# Tuning a minibinder against an Actinomycetota cupin

The surface covered on this target, a cupin from Actinomycetota, combined a helix rich in small and nonpolar side chains with several neighbouring strands and loops. A 68-residue helical minibinder lay across it, making most of its contacts through helices 1 and 2.

Target sequence, possibly one domain of a larger protein: MTITSAEGTEAIHKAADDLPWAEMGGGNKLRLLQVNEREGLWIIENIFMAGFAVQQHRHTGPVWGYTVSGAWKYKEYDYVNRAGSFLYEPAGSIHTLTCIEDNTQVWFHMYGCNLNLDDSGNITSVSDGAGTLQAYLAMCEAQGLGVPNVIIN

Starting binder: LLERLSENPRLDSLKNFFLFYFGGNADDPESRKIMKKAIKYFFKKNGKSPEAAREAIREADKLLDEFQ

Structure prediction before any mutation:
Amino acid sequence: MTITSAEGTEAIHKAADDLPWAEMGGGNKLRLLQVNEREGLWIIENIFMAGFAVQQHRHTGPVWGYTVSGAWKYKEYDYVNRAGSFLYEPAGSIHTLTCIEDNTQVWFHMYGCNLNLDDSGNITSVSDGAGTLQAYLAMCEAQGLGVPNVIIN
Amino acid sequence: LLERLSENPRLDSLKNFFLFYFGGNADDPESRKIMKKAIKYFFKKNGKSPEAAREAIREADKLLDEFQ
């Protein structure tokens, strides 16, 4: 087995260059920091541009969000996330992310998956850490960014 | 809740990623280009035929068109 080194108990550090920003179009970017598929853990960082939105979804597990810069919100709620904002999303929460300011940077620490919803509330697809890892690897390859050094447990 | 599965579950996960992020921006040609290149490189990396990649790209395009 390959996980027998001291890495099992040692801190793991990633420099800024170890995890490049993959382009998503329109200035939007994503990088994946960590995936543990067995535990359903995935940690991503996004850069969003104003007007960017994602499909409405339900989280099967809890989510923690930390806003580094900019401003974004969920359509369903009145509050706005700004630099320093801490967000806790209980398992089962439903929301639709929209971005208010250019270059909004957010950390998302997630367990479980996103059940993506149509306008009728039906599940149309599932997004998770494994799919995000495959997309991030493919985008980095296609964009000449090399193989990102994602923490994979 | 049953979703039709393709013959390649990793490709399905990749398509679901793009539906999630691009579904609200389905008319953005830059985002579509990024998706298509990523699918192409996914197939190339896995030793699949160019025709299989083109078919997967067509399917992903249709899903985004149907999304909105």
């Amino acid at each position: 087995m390959t996980i027998t080194s001291a890495e099992g108990t040692e801190a793991i550090h990633k420099a800024a260059d170890d995890l490049p920003w993959a382009e998503m179009g329109g200035g939007n970017k994503l990088r994946l920091l960590q995936v543990n598929e067995r535990e359903g853990l995935w940690i991503i960082e996004n850069i969003f541009m104003a007007g960017f939105a994602v499909q409405q979804h339900r989280h099967t597990g809890p989510v923690w969000g930390y806003t580094v810069s900019g401003a974004w919100k969920y359509k369903e709620y009145d509050y706005v996330n700004r630099a320093g904002s801490f967000l806790y999303e209980p398992a089962g929460s439903i929301h639709t992310l929209t971005c208010i300011e250019d270059n909004t940077q957010v950390w998302f620490h997630m367990y479980g998956c996103n059940l993506n919803l149509d306008d009728s509330g039906n599940i149309t697809s599932v997004s998770d850490g494994a799919g995000t890892l495959q997309a991030y690897l493919a985008m980095c390859e296609a964009q000449g960014l090399g193989v990102p050094n994602v923490i994979i447990n | 809740l049953l979703e039709r599965l393709s013959e390649n579950p990793r490709l399905d996960s990749l398509k679901n990623f793009f539906l999630f992020y691009f579904g609200g921006n389905a008319d953005d040609p830059e985002s579509r280009k990024i998706m298509k290149k990523a699918i192409k490189y996914f197939f190339k990396k896995n030793g699949k035929s160019p025709e299989a990649a083109r078919e997967a790209i067509r399917e992903a395009d249709k899903l985004l068109d149907e999304f909105q």

All structures and binding effects were computed with a model rather than measured. Each trial mutated the parent, meaning the best design up to that point, and mutation positions always refer to the binder.

## Helices 1 and 2 along the target helix

Trial 1, F to Y at position 17 with A to W at position 38, gave a large predicted loss in affinity. In the parent, F17 on helix 1 sat among target M24, L30, T132, A135 and M139, while A38 on helix 2 rested against target A138. The variant could not be placed reliably on the target. A hydroxyl in a mostly nonpolar pocket and an indole in place of a methyl group were both plausible causes.

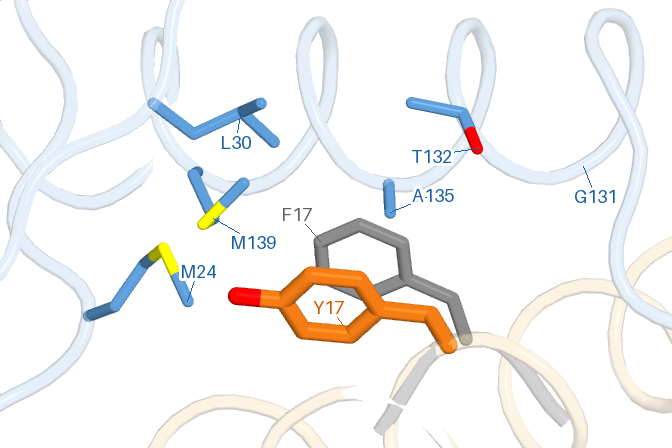
F to Y at position 17 near target M24, L30 and M139, with the old side chain gray, the new one orange and target residues blue. The close-ups each come from a single predicted structure, whose polar contacts are dashed; the text follows the consensus of the predictions, so the two can differ.

Trial 2 combined I to F at position 34 with Y to W at position 41, and was predicted to be a worse binder. On helix 2, I34 had contacted target E23, M24 and M139, and Y41 had lain against target E141 and A142. No dependable binding geometry emerged, so crowding by the larger side chains was only a guess.

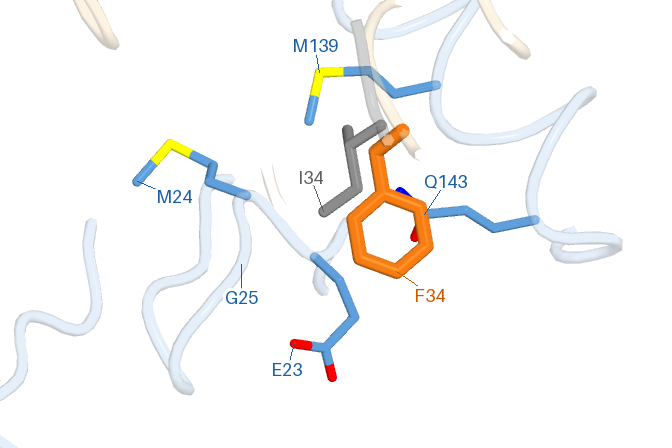
I to F at position 34 beside target E23, M24 and M139.

I'd call trial 3, S to R at position 13 with L to M at position 14, a predicted winner for binding. Binder S13 had only grazed target G131, whereas R13 formed salt bridges with target E37 and D128 and leaned on A130. Binder M14 kept the leucine's contacts with target Q134 and A135. A long cation reaching two carboxylates seemed the likelier source of the gain, though the mutations were not tested separately. Both were carried forward.

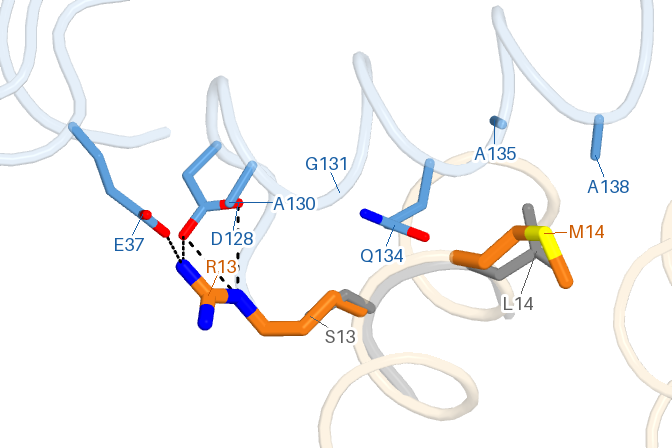
S to R at position 13 and L to M at position 14, with target E37, D128, Q134 and A135.

## Helix 1 at the nonpolar pocket and acidic patch

Trial 4, F to V at position 17 with Y to L at position 41, showed a large drop in computed affinity. Binder V17 touched target G131, T132 and A135 but no longer reached M24, L30 or M139, and binder Y21 lost target F52. Binder L41 kept target E141 and added A142. Since helix 2 gained contacts, I suspected the underfilled pocket around the valine.

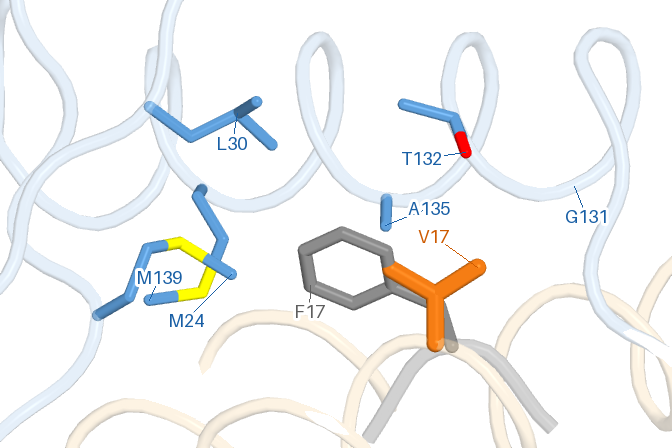
F to V at position 17 among target M24, L30, T132, A135 and M139.

Trial 5 made R to F at position 13 and M to Y at position 14, and was modelled as a much worse binder. Binder F13 lay on target Q134 with no charge to offer E37 or D128, and binder Y14 found no lasting contact. The whole binder shifted, separating its F17 from target M24 and its Y21 from target F52. The salt bridges may have helped hold helix 1 in register.

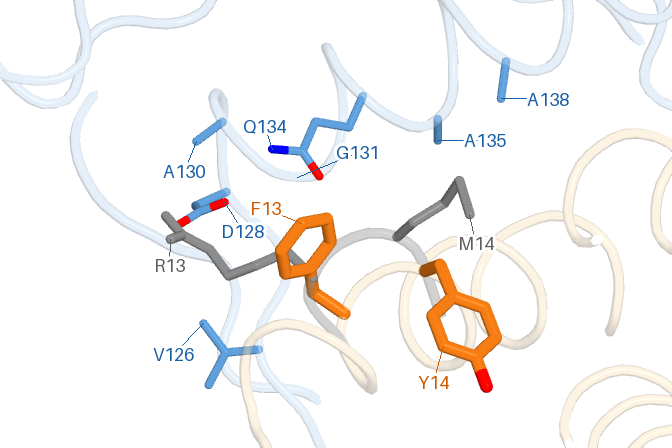
R to F at position 13 and M to Y at position 14 near target D128, Q134 and A135.

I'd call trial 6, L to I at position 2 with F to L at position 17, a heavy loser in predicted binding. Position 2 made no persistent contact with either side chain, so this came closest to testing position 17 alone. Binder L17 kept target T132 and A135 but lost M24, L30 and M139. Being hydrophobic was apparently not enough without the ring's reach across the pocket.

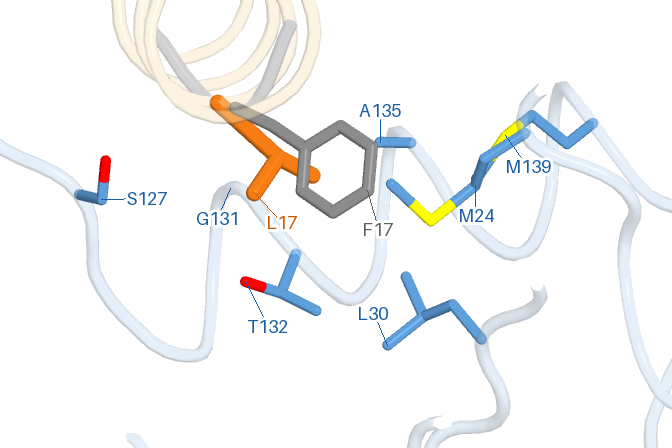
F to L at position 17 with target M24, L30, T132, A135 and M139.

Trial 7, N to V at position 16 with F to D at position 17, brought a steep fall in predicted affinity. Binder N16 had hydrogen-bonded to the backbone of target V126, which a valine side chain cannot do. Aspartate offered a charge to the pocket the phenyl ring had filled, and burying an unpaired carboxylate is costly. These remained inferences, as the variant had no trustworthy placement.

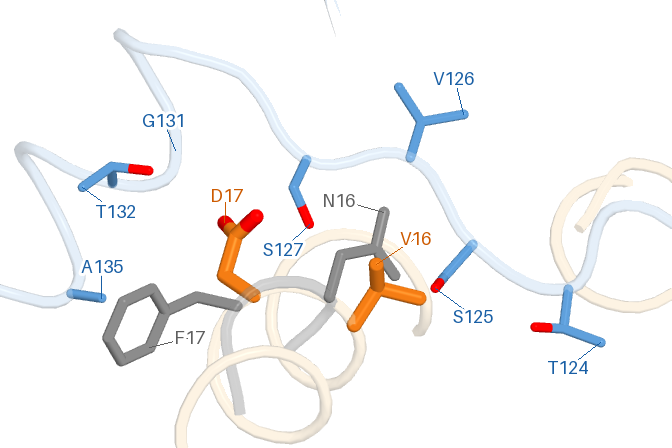
N to V at position 16 and F to D at position 17 near target V126, T132 and A135.

## Around the target's methionines

Trial 8 paired F to Q at position 18 with E to M at position 30, and was predicted to bind far worse. Binder F18 had rested on target M139, while binder E30 had contacted target G25 and hydrogen-bonded to the backbone of G26. The new complex was too uncertain to read. Either mutation could have hurt, since one made a nonpolar contact polar and the other removed a hydrogen-bonding side chain.

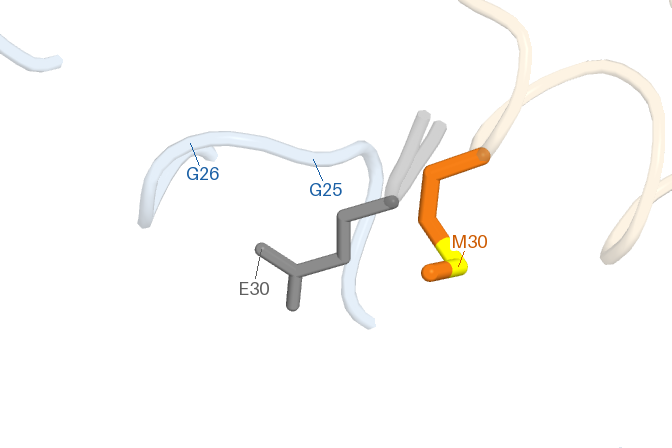
E to M at position 30 beside target G25 and G26.

I'd call trial 9, R to K at position 13 with F to M at position 22, a predicted loser. Binder K13 kept the salt bridge to target D128 but lost E37 and A130, and binder M22 only brushed target M24, where the ring had packed. A few new contacts elsewhere did not make up the difference. Arginine's broad guanidinium probably spanned the two acids better, although the weaker methionine contact may also have counted.

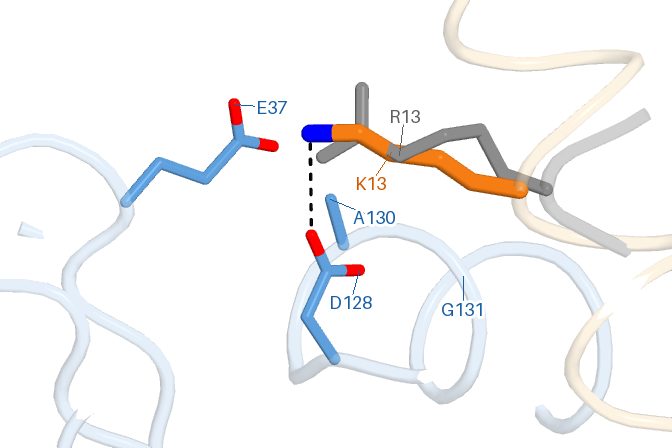
R to K at position 13 with target E37, D128 and A130.

## The end of helix 2 and the target's strands and loops

Trial 10, Y to A at position 41 with F to L at position 67, gave a gain in computed affinity. Binder A41 contacted target E141 and A142, where the parent's tyrosine had reached only E141. On helix 3, L67 settled against target T124, replacing a glancing contact with Q55. Hydrogen bonds also appeared from the backbone of binder N16 to target S127, and from binder N25 to the backbone of target A53. Smaller side chains may have let the binder seat more closely. Both mutations entered the parent.

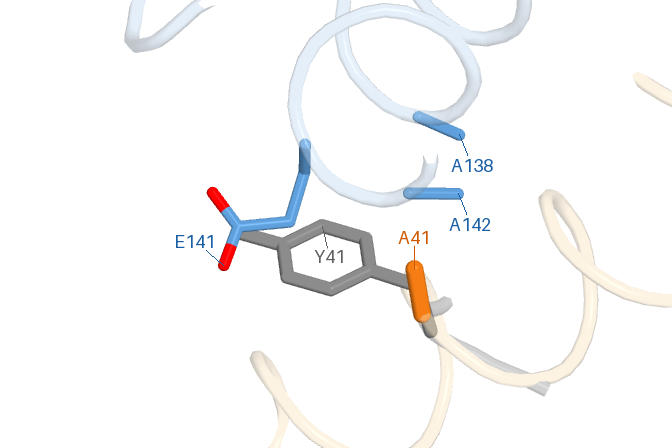
Y to A at position 41 against target A138, E141 and A142.

Trial 11 combined F to G at position 20 with K to A at position 37, and was modelled as a roughly neutral change. Binder F20 had packed against target V54, H57 and N116, while glycine only skimmed N116, S125 and S127. Position 37 hardly touched target A142 either way. Binder L19 picked up target S125, perhaps offsetting some losses, which included binder F17's contact with target M139 and binder Y21's hydrogen bond to target N46. The parent was kept.

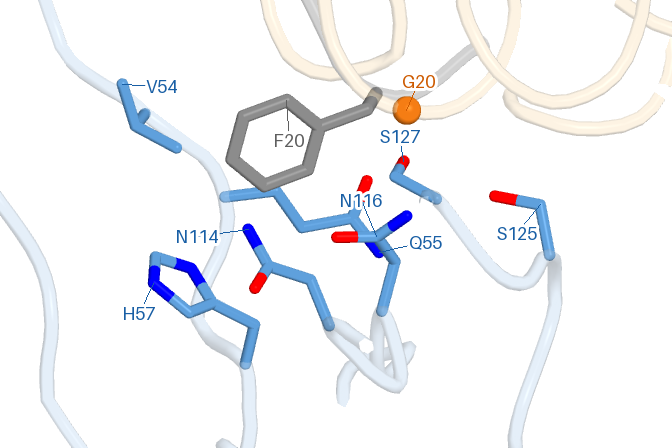
F to G at position 20 near target V54, H57 and N116.

I'd call trial 12, E to S at position 30 with S to L at position 31, a loser for predicted binding. Binder S30 still hydrogen-bonded to the backbone of target G26, and binder L31 took over the packing against target G25. However, the bond from binder S31 to the backbone of target M24 disappeared, as did that between binder N16 and target S127. Nonpolar bulk seemed a poor trade beside this stretch of backbone.

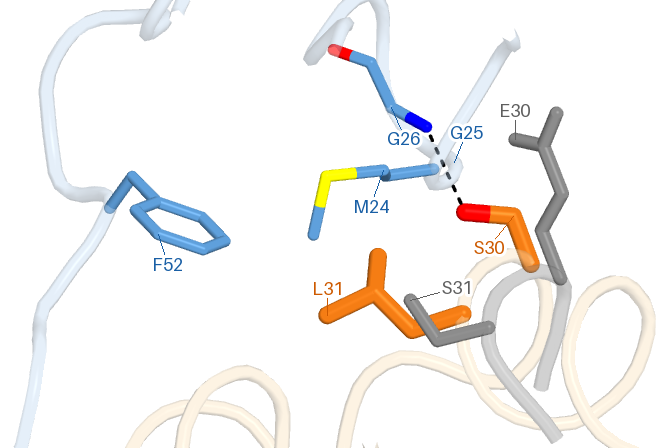
E to S at position 30 and S to L at position 31 along target M24, G25 and G26.

Trial 13, F to S at position 18 with F to Y at position 20, produced a large loss in predicted affinity. Binder F18 had covered target A135 and M139, which a small polar serine would do poorly. Position 20 had tolerated losing its ring, but an added hydroxyl might still have clashed near target V54, H57 or N116. Without a credible bound structure, neither explanation could be checked.

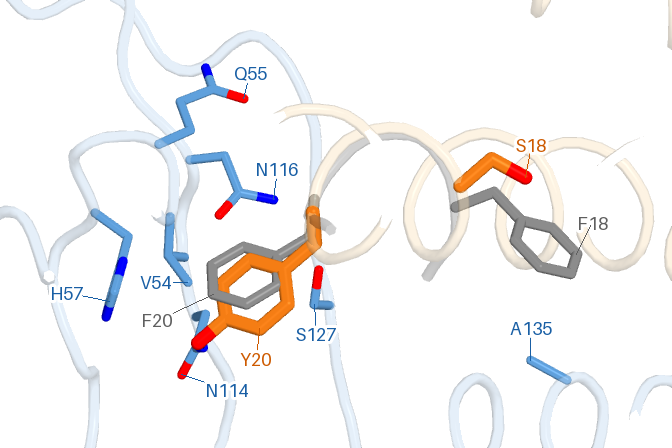
F to S at position 18 and F to Y at position 20, with target V54, H57, N116 and A135.

Trial 14 made F to G at position 20 and K to L at position 45, and was predicted to be a better binder. Binder G20 again made only faint contacts, and binder L19 again reached target S125. Binder L45 packed against target E141, which the lysine had scarcely touched, and binder A41 added target A138. The losses at binder F17 and Y21 recurred, and binder S31 lost its hydrogen bond to target M24, so that bond was evidently dispensable here. Comparison with trial 11 pointed to the leucine, perhaps lying along the glutamate's methylenes, without isolating it. Both mutations were carried forward.

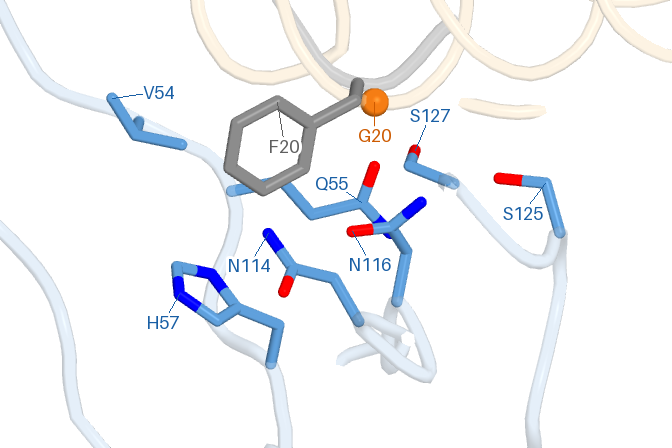
F to G at position 20 with target V54, Q55, N116, S125 and S127.

## The edges of helix 1

I'd call trial 15, R to Y at position 10 with S to K at position 31, a loser in modelled binding. Binder Y10 gave up the arginine's hydrogen bond to target Q134 for one to E37, and packed against E37, A130 and Q134. Binder K31 touched target G25, where serine had grazed M24, and target M139 exchanged binder I34 for F17. These contacts did not clearly explain the loss.

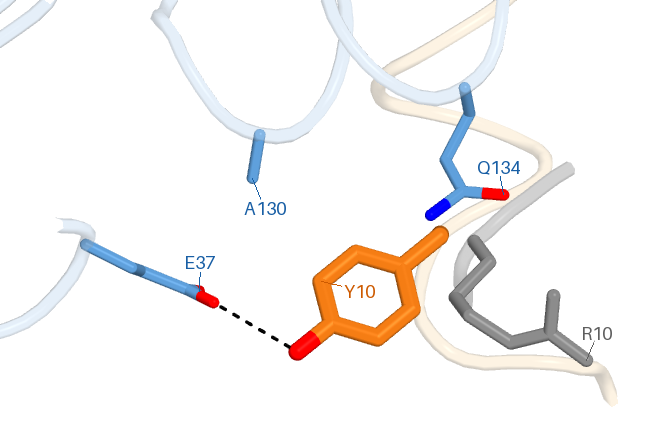
R to Y at position 10 near target E37, A130 and Q134.

Trial 16, R to F at position 10 with L to Q at position 19, gave a predicted loss in affinity. Binder F10 still lay against target Q134 but could not hydrogen-bond to it, while binder Q19 kept the contact with target S125. Both aromatic replacements at position 10 had lost the Q134 bond, suggesting that it helped, though each came with a second mutation.

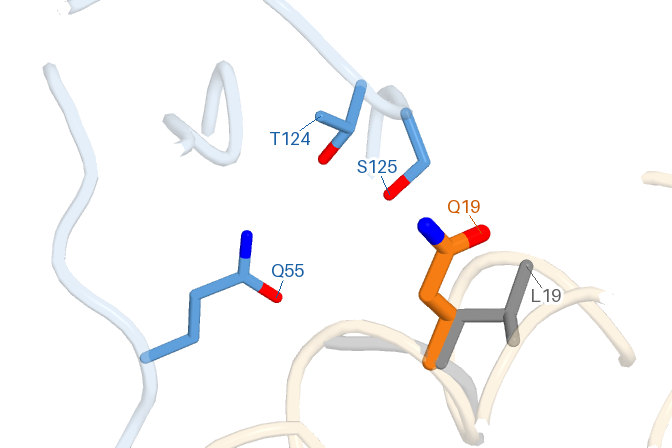
L to Q at position 19 beside target Q55, T124 and S125.

## The whole interface

The best design came from trial 14 and was predicted to bind far better than the start, with a confidently modelled interface. It carried R13, M14, G20, A41, L45 and L67.

Final binder: LLERLSENPRLDRMKNFFLGYFGGNADDPESRKIMKKAIKAFFKLNGKSPEAAREAIREADKLLDELQ

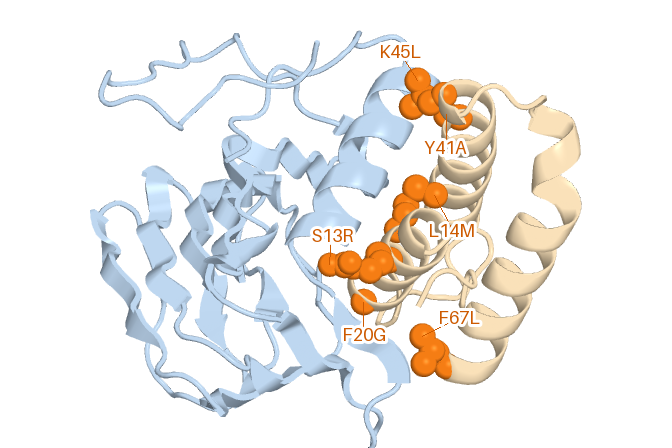
The final complex, with the target pale blue, the binder pale orange and side chains that differ from the start as orange spheres.

The predictions favored a nonpolar centre built on binder F17, reaching from target M24 and L30 to T132 and A135. Around it, binder F18, Y21, F22 and I34 together covered target M24, F52 and M139. At the polar edge they favored arginine at position 13 for target E37 and D128, and at position 10 for target Q134, while binder N16, N25 and E30 supplied further hydrogen bonds. Along target A138 to A142, the preferred design used alanines at positions 38 and 41 and leucine at 45. Position 20 needed no large side chain.

With the caveat that mutations always came in pairs, the predictions argued against replacing F17 with anything smaller or more polar, making position 18 polar, putting aromatics at 10, 13 or 14, and adding bulk at 31, 34, 38 or 41.